# Side-chain swaps in a minibinder against a Rieske domain

The target is the Rieske domain of the glycine betaine monooxygenase oxygenase subunit from Chromohalobacter salexigens.

Target sequence: WLFVGMTCEIPAKGNYLTVQIGDNPIIVVRGDQGTIHAFHNVCRHRGSRLCTQAKGKVAKLVCPYHQWTYELDGRLLFAGQDMGEDFDLGAHGLKPVAVTHAGGFLFV

Starting binder: SPMFSDAFVDANVPRMLKHFRKNPKKAKKAMKALKNAKDPDNRKLYKLGKKAAKKGGQKAVAKLIKKFFRKNPGASDDTKVFVMAGIVAILALA

Predicted complex (target, then binder):
């Protein structure tokens, strides 16, 4: 487990922080009902960085390259019209990272 | 798995130190919480943390935290993080 920040830095739904751990860009986000999620900060479309700011607040996680849109729990909500009718959104959610907290401190 | 191993301390002391140096108000809060703890053993750890930070820096601080975790395996995760954070905050503010 590696320290990445404090829970008070992500106080409300949609608050996030980003951190680099070695070669792995990570995003930590507050979701529904106070849940905390972590993902690889990489869009599943073409591998671009999902969130480029160190901290922020969003309703959805939107890739800036082709606007692939993810729920705060990492599920792919929208992939655009060019992917075809048979495209499986459920297979293209953000890659999860294990996250925990103790004493107001976040670890991944 | 043992979350509070020697490897955990070695990996996270430098990370927490960097964070507290960027966030001195949070460091002061964590340090004062340890200094003013209800448990006299935790207040004693504040005094030991100040000595370690002054004489041996990061290595001495890490050694103190490791010793605390080994001697208190039954302490809660919150207590372990509280003590670790307070001691690292002393070093950040030194």
């Amino acid at each position: 487990w590696l320290f990445v920040g404090m829970t008070c830095e992500i106080p409300a739904k949609g608050n996030y922080l980003t951190v680099q751990i070695g070669d792995n860009p990570i995003i930590v986000v507050r979701g529904d009902q106070g849940t905390i999620h972590a993902f690889h900060n990489v869009c599943r479309h073409r591998g671009s960085r999902l969130c480029t700011q160190a901290k922020g607040k969003v309703a959805k996680l939107v890739c800036p390259y082709h606007q692939w849109t993810y729920e705060l729990d990492g599920r792919l909500l929208f992939a655009g019209q060019d992917m075809g009718e048979d495209f499986d959104l459920g297979a293209h959610g953000l890659k999860p990272v294990a996250v925990t907290h103790a004493g107001g401190f976040l670890f991944v | 798995s043992p979350m509070f191993s020697d490897a955990f301390v070695d990996a996270n002391v430098p990370r927490m130190l960097k964070h507290f140096r960027k966030n001195p108000k949070k460091a002061k809060k964590a340090m004062k919480a340890l200094k003013n703890a209800k448990d006299p053993d935790n207040r004693k750890l504040y005094k030991l943390g100040k000595k370690a930070a002054k004489k041996g820096g990061q290595k001495a601080v890490a050694k103190l935290i490791k010793k605390f975790f080994r001697k208190n395996p039954g302490a809660s995760d919150d207590t372990k993080v509280f003590v670790m954070a307070g001691i690292v905050a002393i070093l950040a503010l030194a």

Every structure and outcome here is a model's prediction rather than a measurement, and real binding may differ.

1. What does Asn12→Phe do in the binder's first helix, where asparagine hydrogen-bonds to the backbone of target Trp1 and Phe3 and rests against Leu2? The modelled interface deteriorates sharply, and the starting design remains the running best. The variant has no reliable placement, probably because a phenyl ring adds bulk and cannot replace the amide's hydrogen bonds.

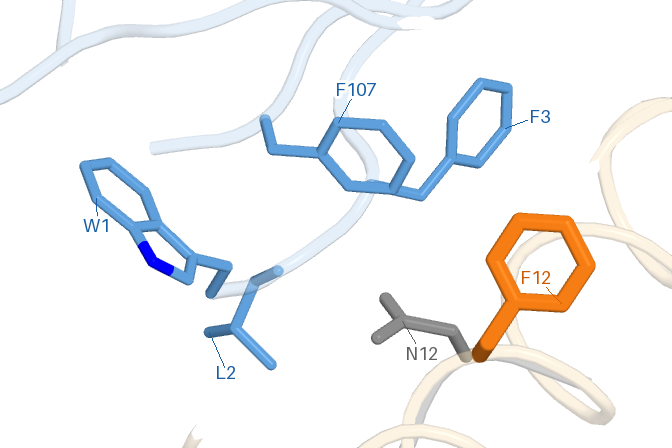
Binder Asn12→Phe, with the old side chain gray, the new one orange, and target Trp1, Leu2, Phe3 and Phe107 blue. Only one of the repeated predictions is pictured each time, with dashes for its possible hydrogen bonds; only those that persist from model to model count as bonds in the text.

2. Binder Arg15, a turn further along, lies against target Leu2 and Phe3 and hydrogen-bonds to the latter's backbone, so what follows from Arg15→Ser? Predicted affinity is lower, and the swap is dropped. The binding position becomes uncertain, and serine is plausibly too short to reach this target strand.

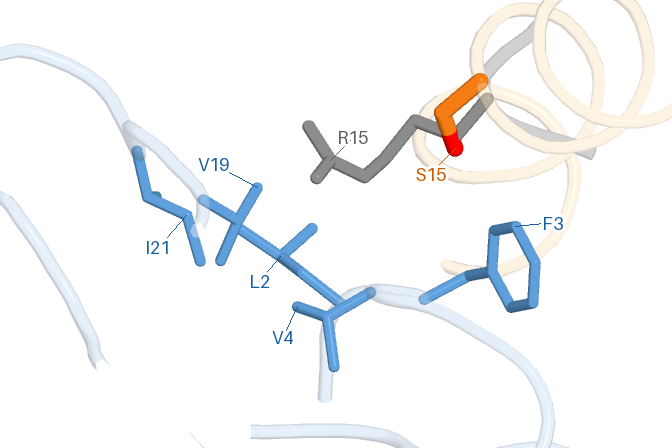
Arg15→Ser beside target Leu2, Phe3, Val4, Val19 and Ile21.

3. How do Phe8→Trp, Met16→Arg and Asp78→Thr fare together? Binder Phe8 touches target Trp1 and Phe107, Met16 touches target Phe3 and Phe105, and Asp78 hydrogen-bonds to the backbone of target Gly103. The set is computed to be strongly unfavorable and is discarded. No dependable complex emerges. Placing arginine's charge among aromatic rings may be costly, though any of the swaps could be responsible.

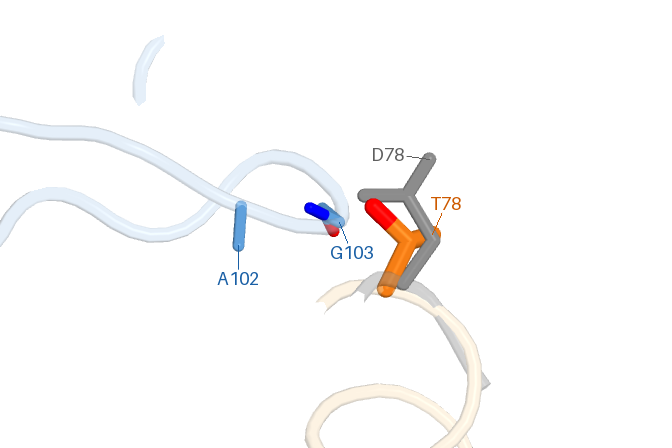
Asp78→Thr near target Ala102 and Gly103, with the variant laid onto the earlier design's pose.

4. What happens with Val81→Phe in the binder's fifth helix, where valine sits against target Ala102, Phe105 and Phe107? Predicted affinity is much lower, so valine stays. The model cannot settle on a bound arrangement, perhaps because the ring needs more room than this patch offers.

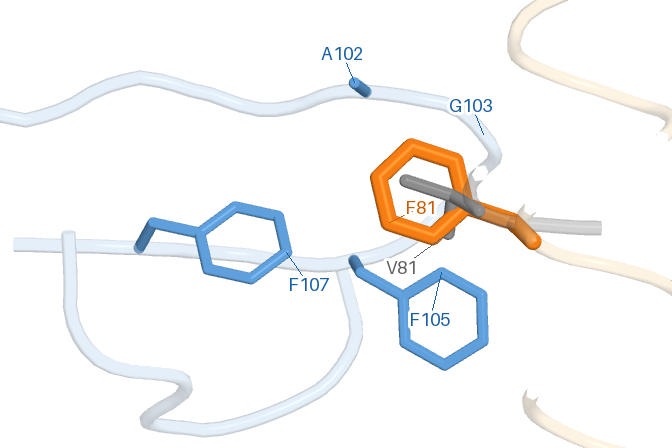
Val81→Phe with target Ala102, Gly103, Phe105 and Phe107.

5. And Val81→Gln, at the same site facing target Ala102, Phe105 and Phe107? The modelled interface deteriorates, and the running best is unchanged. The new contacts cannot be read reliably, but a polar amide probably finds few hydrogen-bond partners among these nonpolar side chains.

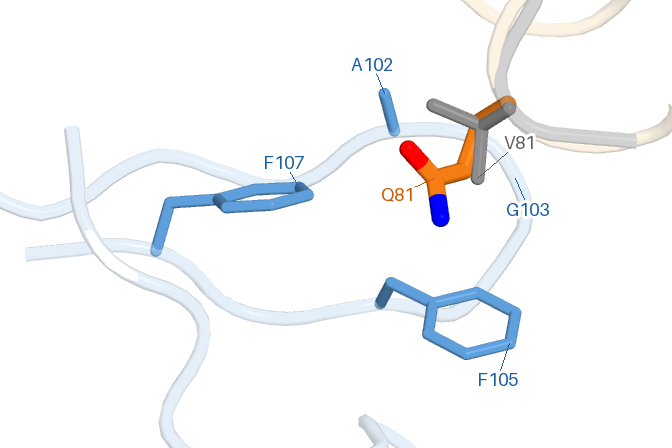
Val81→Gln with target Ala102, Gly103, Phe105 and Phe107.

6. What comes of combining Ala11→Leu, Arg15→Asn and Asp78→Met? Binder Ala11 only grazes target Leu2, while Arg15 and Asp78 hydrogen-bond to the target backbone at Phe3 and Gly103, respectively. This step is computed to be highly unfavorable and is not kept. The binder has no convincing placement. Losing backbone bonds is a likely cause, since asparagine is shorter than arginine and methionine hydrogen-bonds poorly.

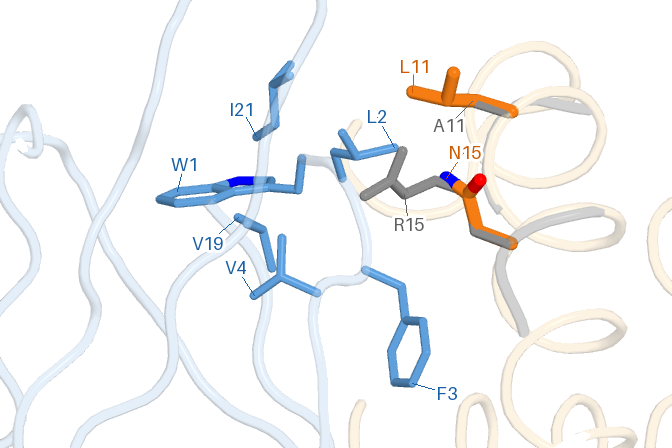
Arg15→Asn and Ala11→Leu near target Trp1, Leu2, Phe3, Val4, Val19 and Ile21.

7. Binder Ala30, in the second helix, has no lasting contact with the target, so what does Ala30→Gln change? The modelled interface improves greatly, making this the running best. Gln30 now lies against target Phe105. The longer side chain probably bridges a gap that alanine leaves open, further covering a ring already met by binder Met16, Phe20, Val81 and Ala85.

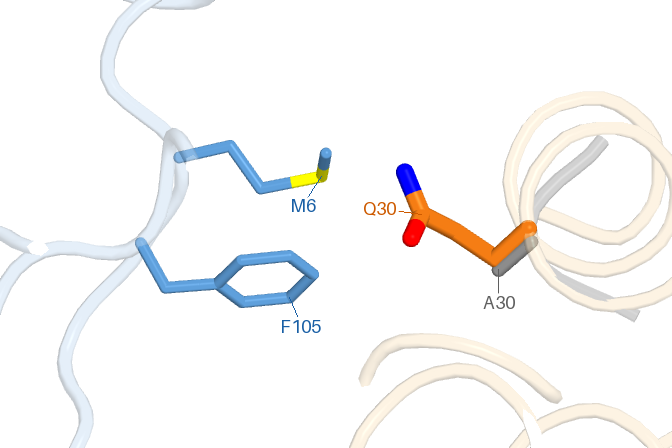
Ala30→Gln beside target Met6 and Phe105.

8. What is the effect of Lys26→Leu, Pro73→Lys and Met84→Ile, when of these only Lys26 steadily touches the target, at Met6? Predicted affinity is about the same, and the swaps are left behind. Binder Leu26 meets target Met6 and Glu9, while Lys73 and Ile84 make no consistent contact. Elsewhere, binder His19 gains a hydrogen bond to target Glu9 and Gln30 reaches target Met6, but binder Phe8 loses target Trp1. The gains and losses may cancel.

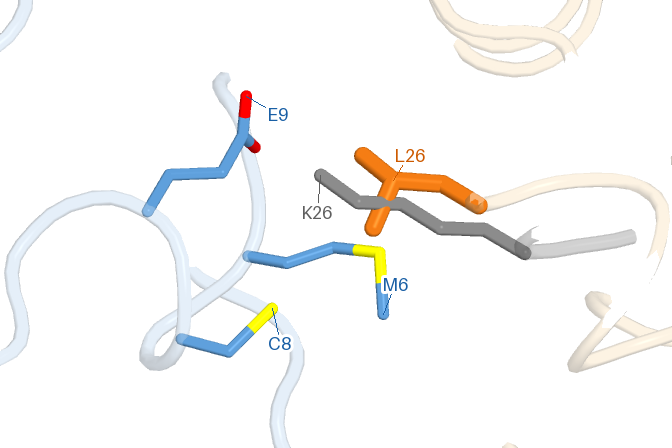
Lys26→Leu with target Met6, Cys8 and Glu9.

9. How does the binder respond to Arg15→Met, His19→Ile and Asp78→Asn? Its His19 leans on target Phe3 and Met6, and its Arg15 and Asp78 bond to the target backbone at Phe3 and Gly103. Predicted affinity is far lower, so the running best stands. No clear binding geometry is found. Methionine cannot reproduce arginine's hydrogen bond, which may contribute, but the other swaps could matter too.

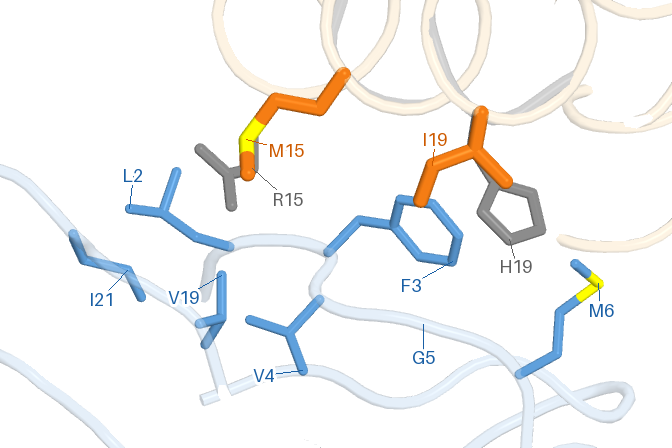
Arg15→Met and His19→Ile near target Leu2, Phe3, Val4, Gly5, Met6, Val19 and Ile21.

10. What about Asn12→Glu, Lys26→Gln and Ala85→Val? Binder Asn12 bonds to the backbone of target Trp1 and Phe3, Lys26 touches target Met6, and Ala85 touches target Phe105. Together the swaps are computed to be very unfavorable, and none is retained. The variant's placement is unreliable. Possible causes include glutamate's lack of an amide hydrogen-bond donor and crowding of the target ring by valine.

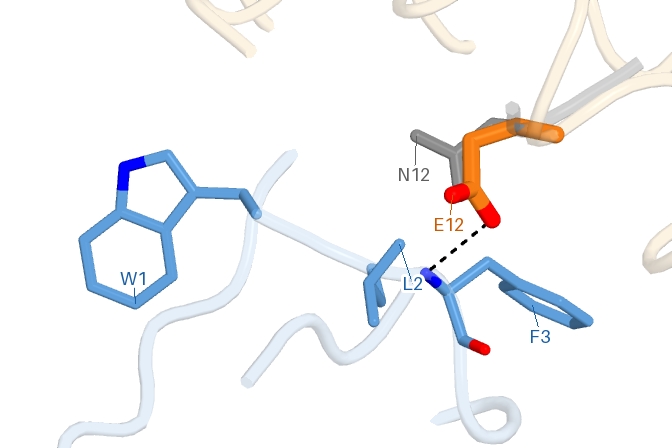
Asn12→Glu beside target Trp1, Leu2 and Phe3.

11. Where do Arg15→Asn, Asp77→Gly and Val81→Ile lead? Binder Arg15 holds target Leu2 and Phe3, Asp77 brushes target Ala102, and Val81 sits on target Ala102, Phe105 and Phe107. The modelled interface deteriorates severely, and the set is dropped. Asn15 loses the backbone bond and only skims target Phe3, Gly77 still brushes target Ala102, and Ile81 adds target Gly103 to valine's partners. The weaker hold at position 15 is a plausible cause, though glycine may also loosen the fifth helix.

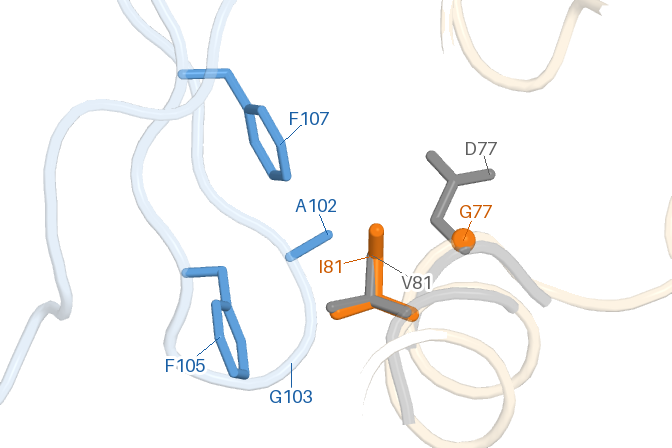
Val81→Ile and Asp77→Gly with target Ala102, Gly103, Phe105 and Phe107.

12. What results from Phe8→Trp, Asn12→Tyr and Asp78→Asn? Binder Phe8 rests on target Trp1 and Phe107, Asn12 bonds to the target backbone at Trp1 and Phe3, and Asp78 does so at target Gly103. Predicted affinity is much lower, leaving the running best in place. The model offers no trustworthy complex. Tyrosine probably causes the same trouble as phenylalanine in step 1, so the effects of the other swaps remain unknown.

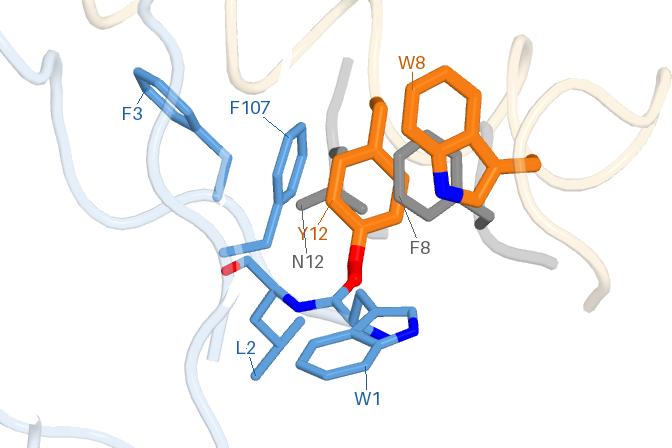
Asn12→Tyr and Phe8→Trp near target Trp1, Leu2, Phe3 and Phe107.

13. How does Val81→Lys affect the site where valine meets target Ala102, Phe105 and Phe107? The swap is computed to be strongly unfavorable, and valine is kept. The binder's position is poorly defined, probably because burying a charge here strips away its water without supplying a partner.

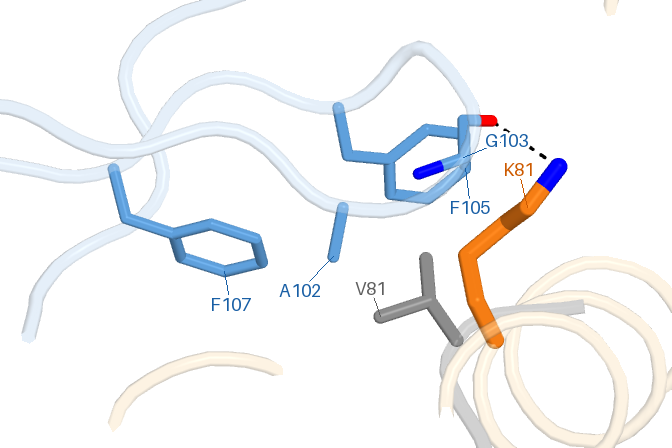
Val81→Lys with target Ala102, Gly103, Phe105 and Phe107.

14. What do His19→Phe, Phe68→Asn and Ala94→Gln bring, given that His19 touches target Phe3 and Met6 and the other two have no regular target contact? Predicted affinity is higher, and all three join Gln30 in the running best. Phe19 keeps histidine's partners and also reaches target Glu9, while Asn68 and Gln94 stay out of the interface. A more hydrophobic ring may suit target Phe3 and Met6, although this step does not isolate its effect.

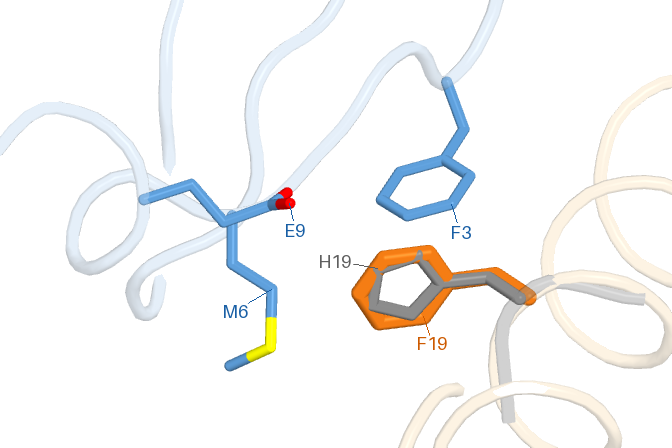
His19→Phe beside target Phe3, Met6 and Glu9.

15. How do Arg15→Tyr, Lys26→Phe and Val81→Leu play out? Binder Arg15 engages target Leu2 and Phe3, Lys26 meets target Met6, and Val81 meets target Ala102, Phe105 and Phe107. The modelled interface deteriorates greatly, so none carries forward. Tyr15 retains only target Leu2, Phe26 adds target Cys8, and Leu81 keeps valine's partners. Binder Phe8 also loses target Trp1, and binder Phe20 and Gln30 lose target Phe105. The missing backbone bond and added bulk may together shift the binder.

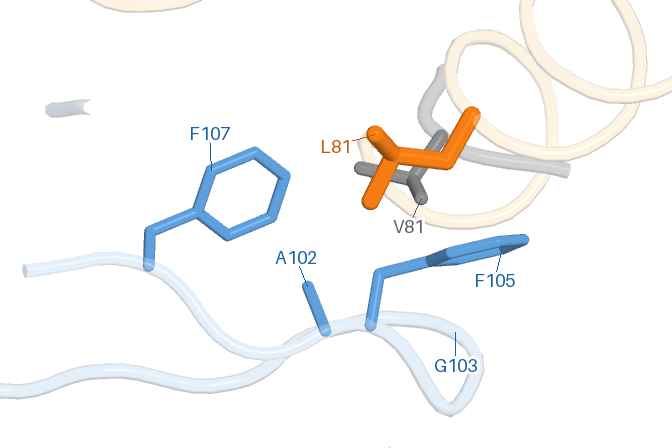
Val81→Leu with target Ala102, Gly103, Phe105 and Phe107.

16. Binder Gln58, in the fourth helix, has no lasting contact with the target, so what does Gln58→Lys change? Predicted affinity is essentially unchanged, and glutamine stays. Lysine does not engage the target either, which probably explains why its charge matters so little.

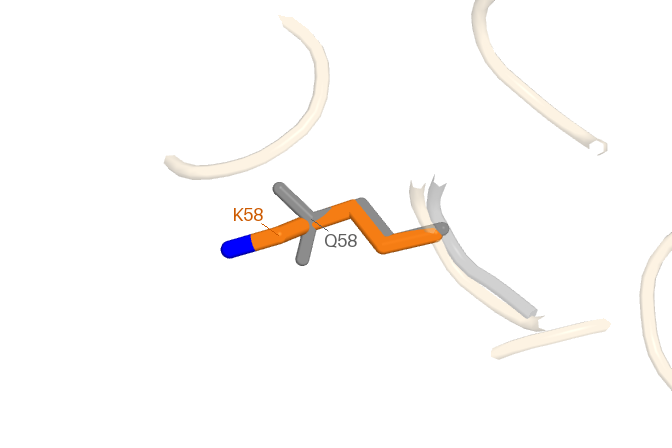
Gln58→Lys, with no target residue close enough to be drawn.

The best design overall comes from step 14 and carries Ala30→Gln, His19→Phe, Phe68→Asn and Ala94→Gln. Its interface is modelled with confidence, and its predicted affinity is far higher than that of the starting binder.

Final binder: SPMFSDAFVDANVPRMLKFFRKNPKKAKKQMKALKNAKDPDNRKLYKLGKKAAKKGGQKAVAKLIKKNFRKNPGASDDTKVFVMAGIVAILALQ

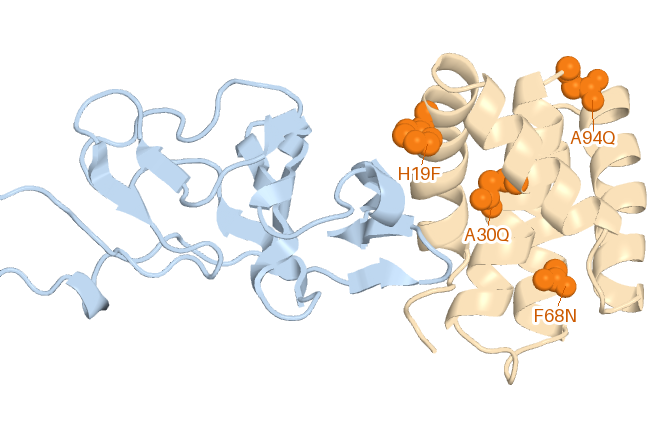
The whole final complex, with the target pale blue, the binder pale orange and the side chains that differ from the start as orange spheres.

The predictions favor a binder that covers the target's Trp1, Phe3, Met6, Phe105 and Phe107 with mostly nonpolar side chains. Binder Met3, Phe8, Met16, Phe19 and Phe20 supply much of this cover, with compact Val81 and Ala85 alongside. Glutamine at position 30, long enough to reach target Phe105, gives the clearest computed gain. Polar side chains belong where they can hydrogen-bond to the target backbone: Asn12, Arg15 and probably Asp78, which is never swapped alone.

The predictions argue against an aromatic ring at binder position 12, a short side chain at 15, and an aromatic, polar or charged residue at 81. Isoleucine and leucine at 81 appear only in unfavorable combinations that also remove Arg15, so their own effect is unresolved and valine remains the best-supported choice.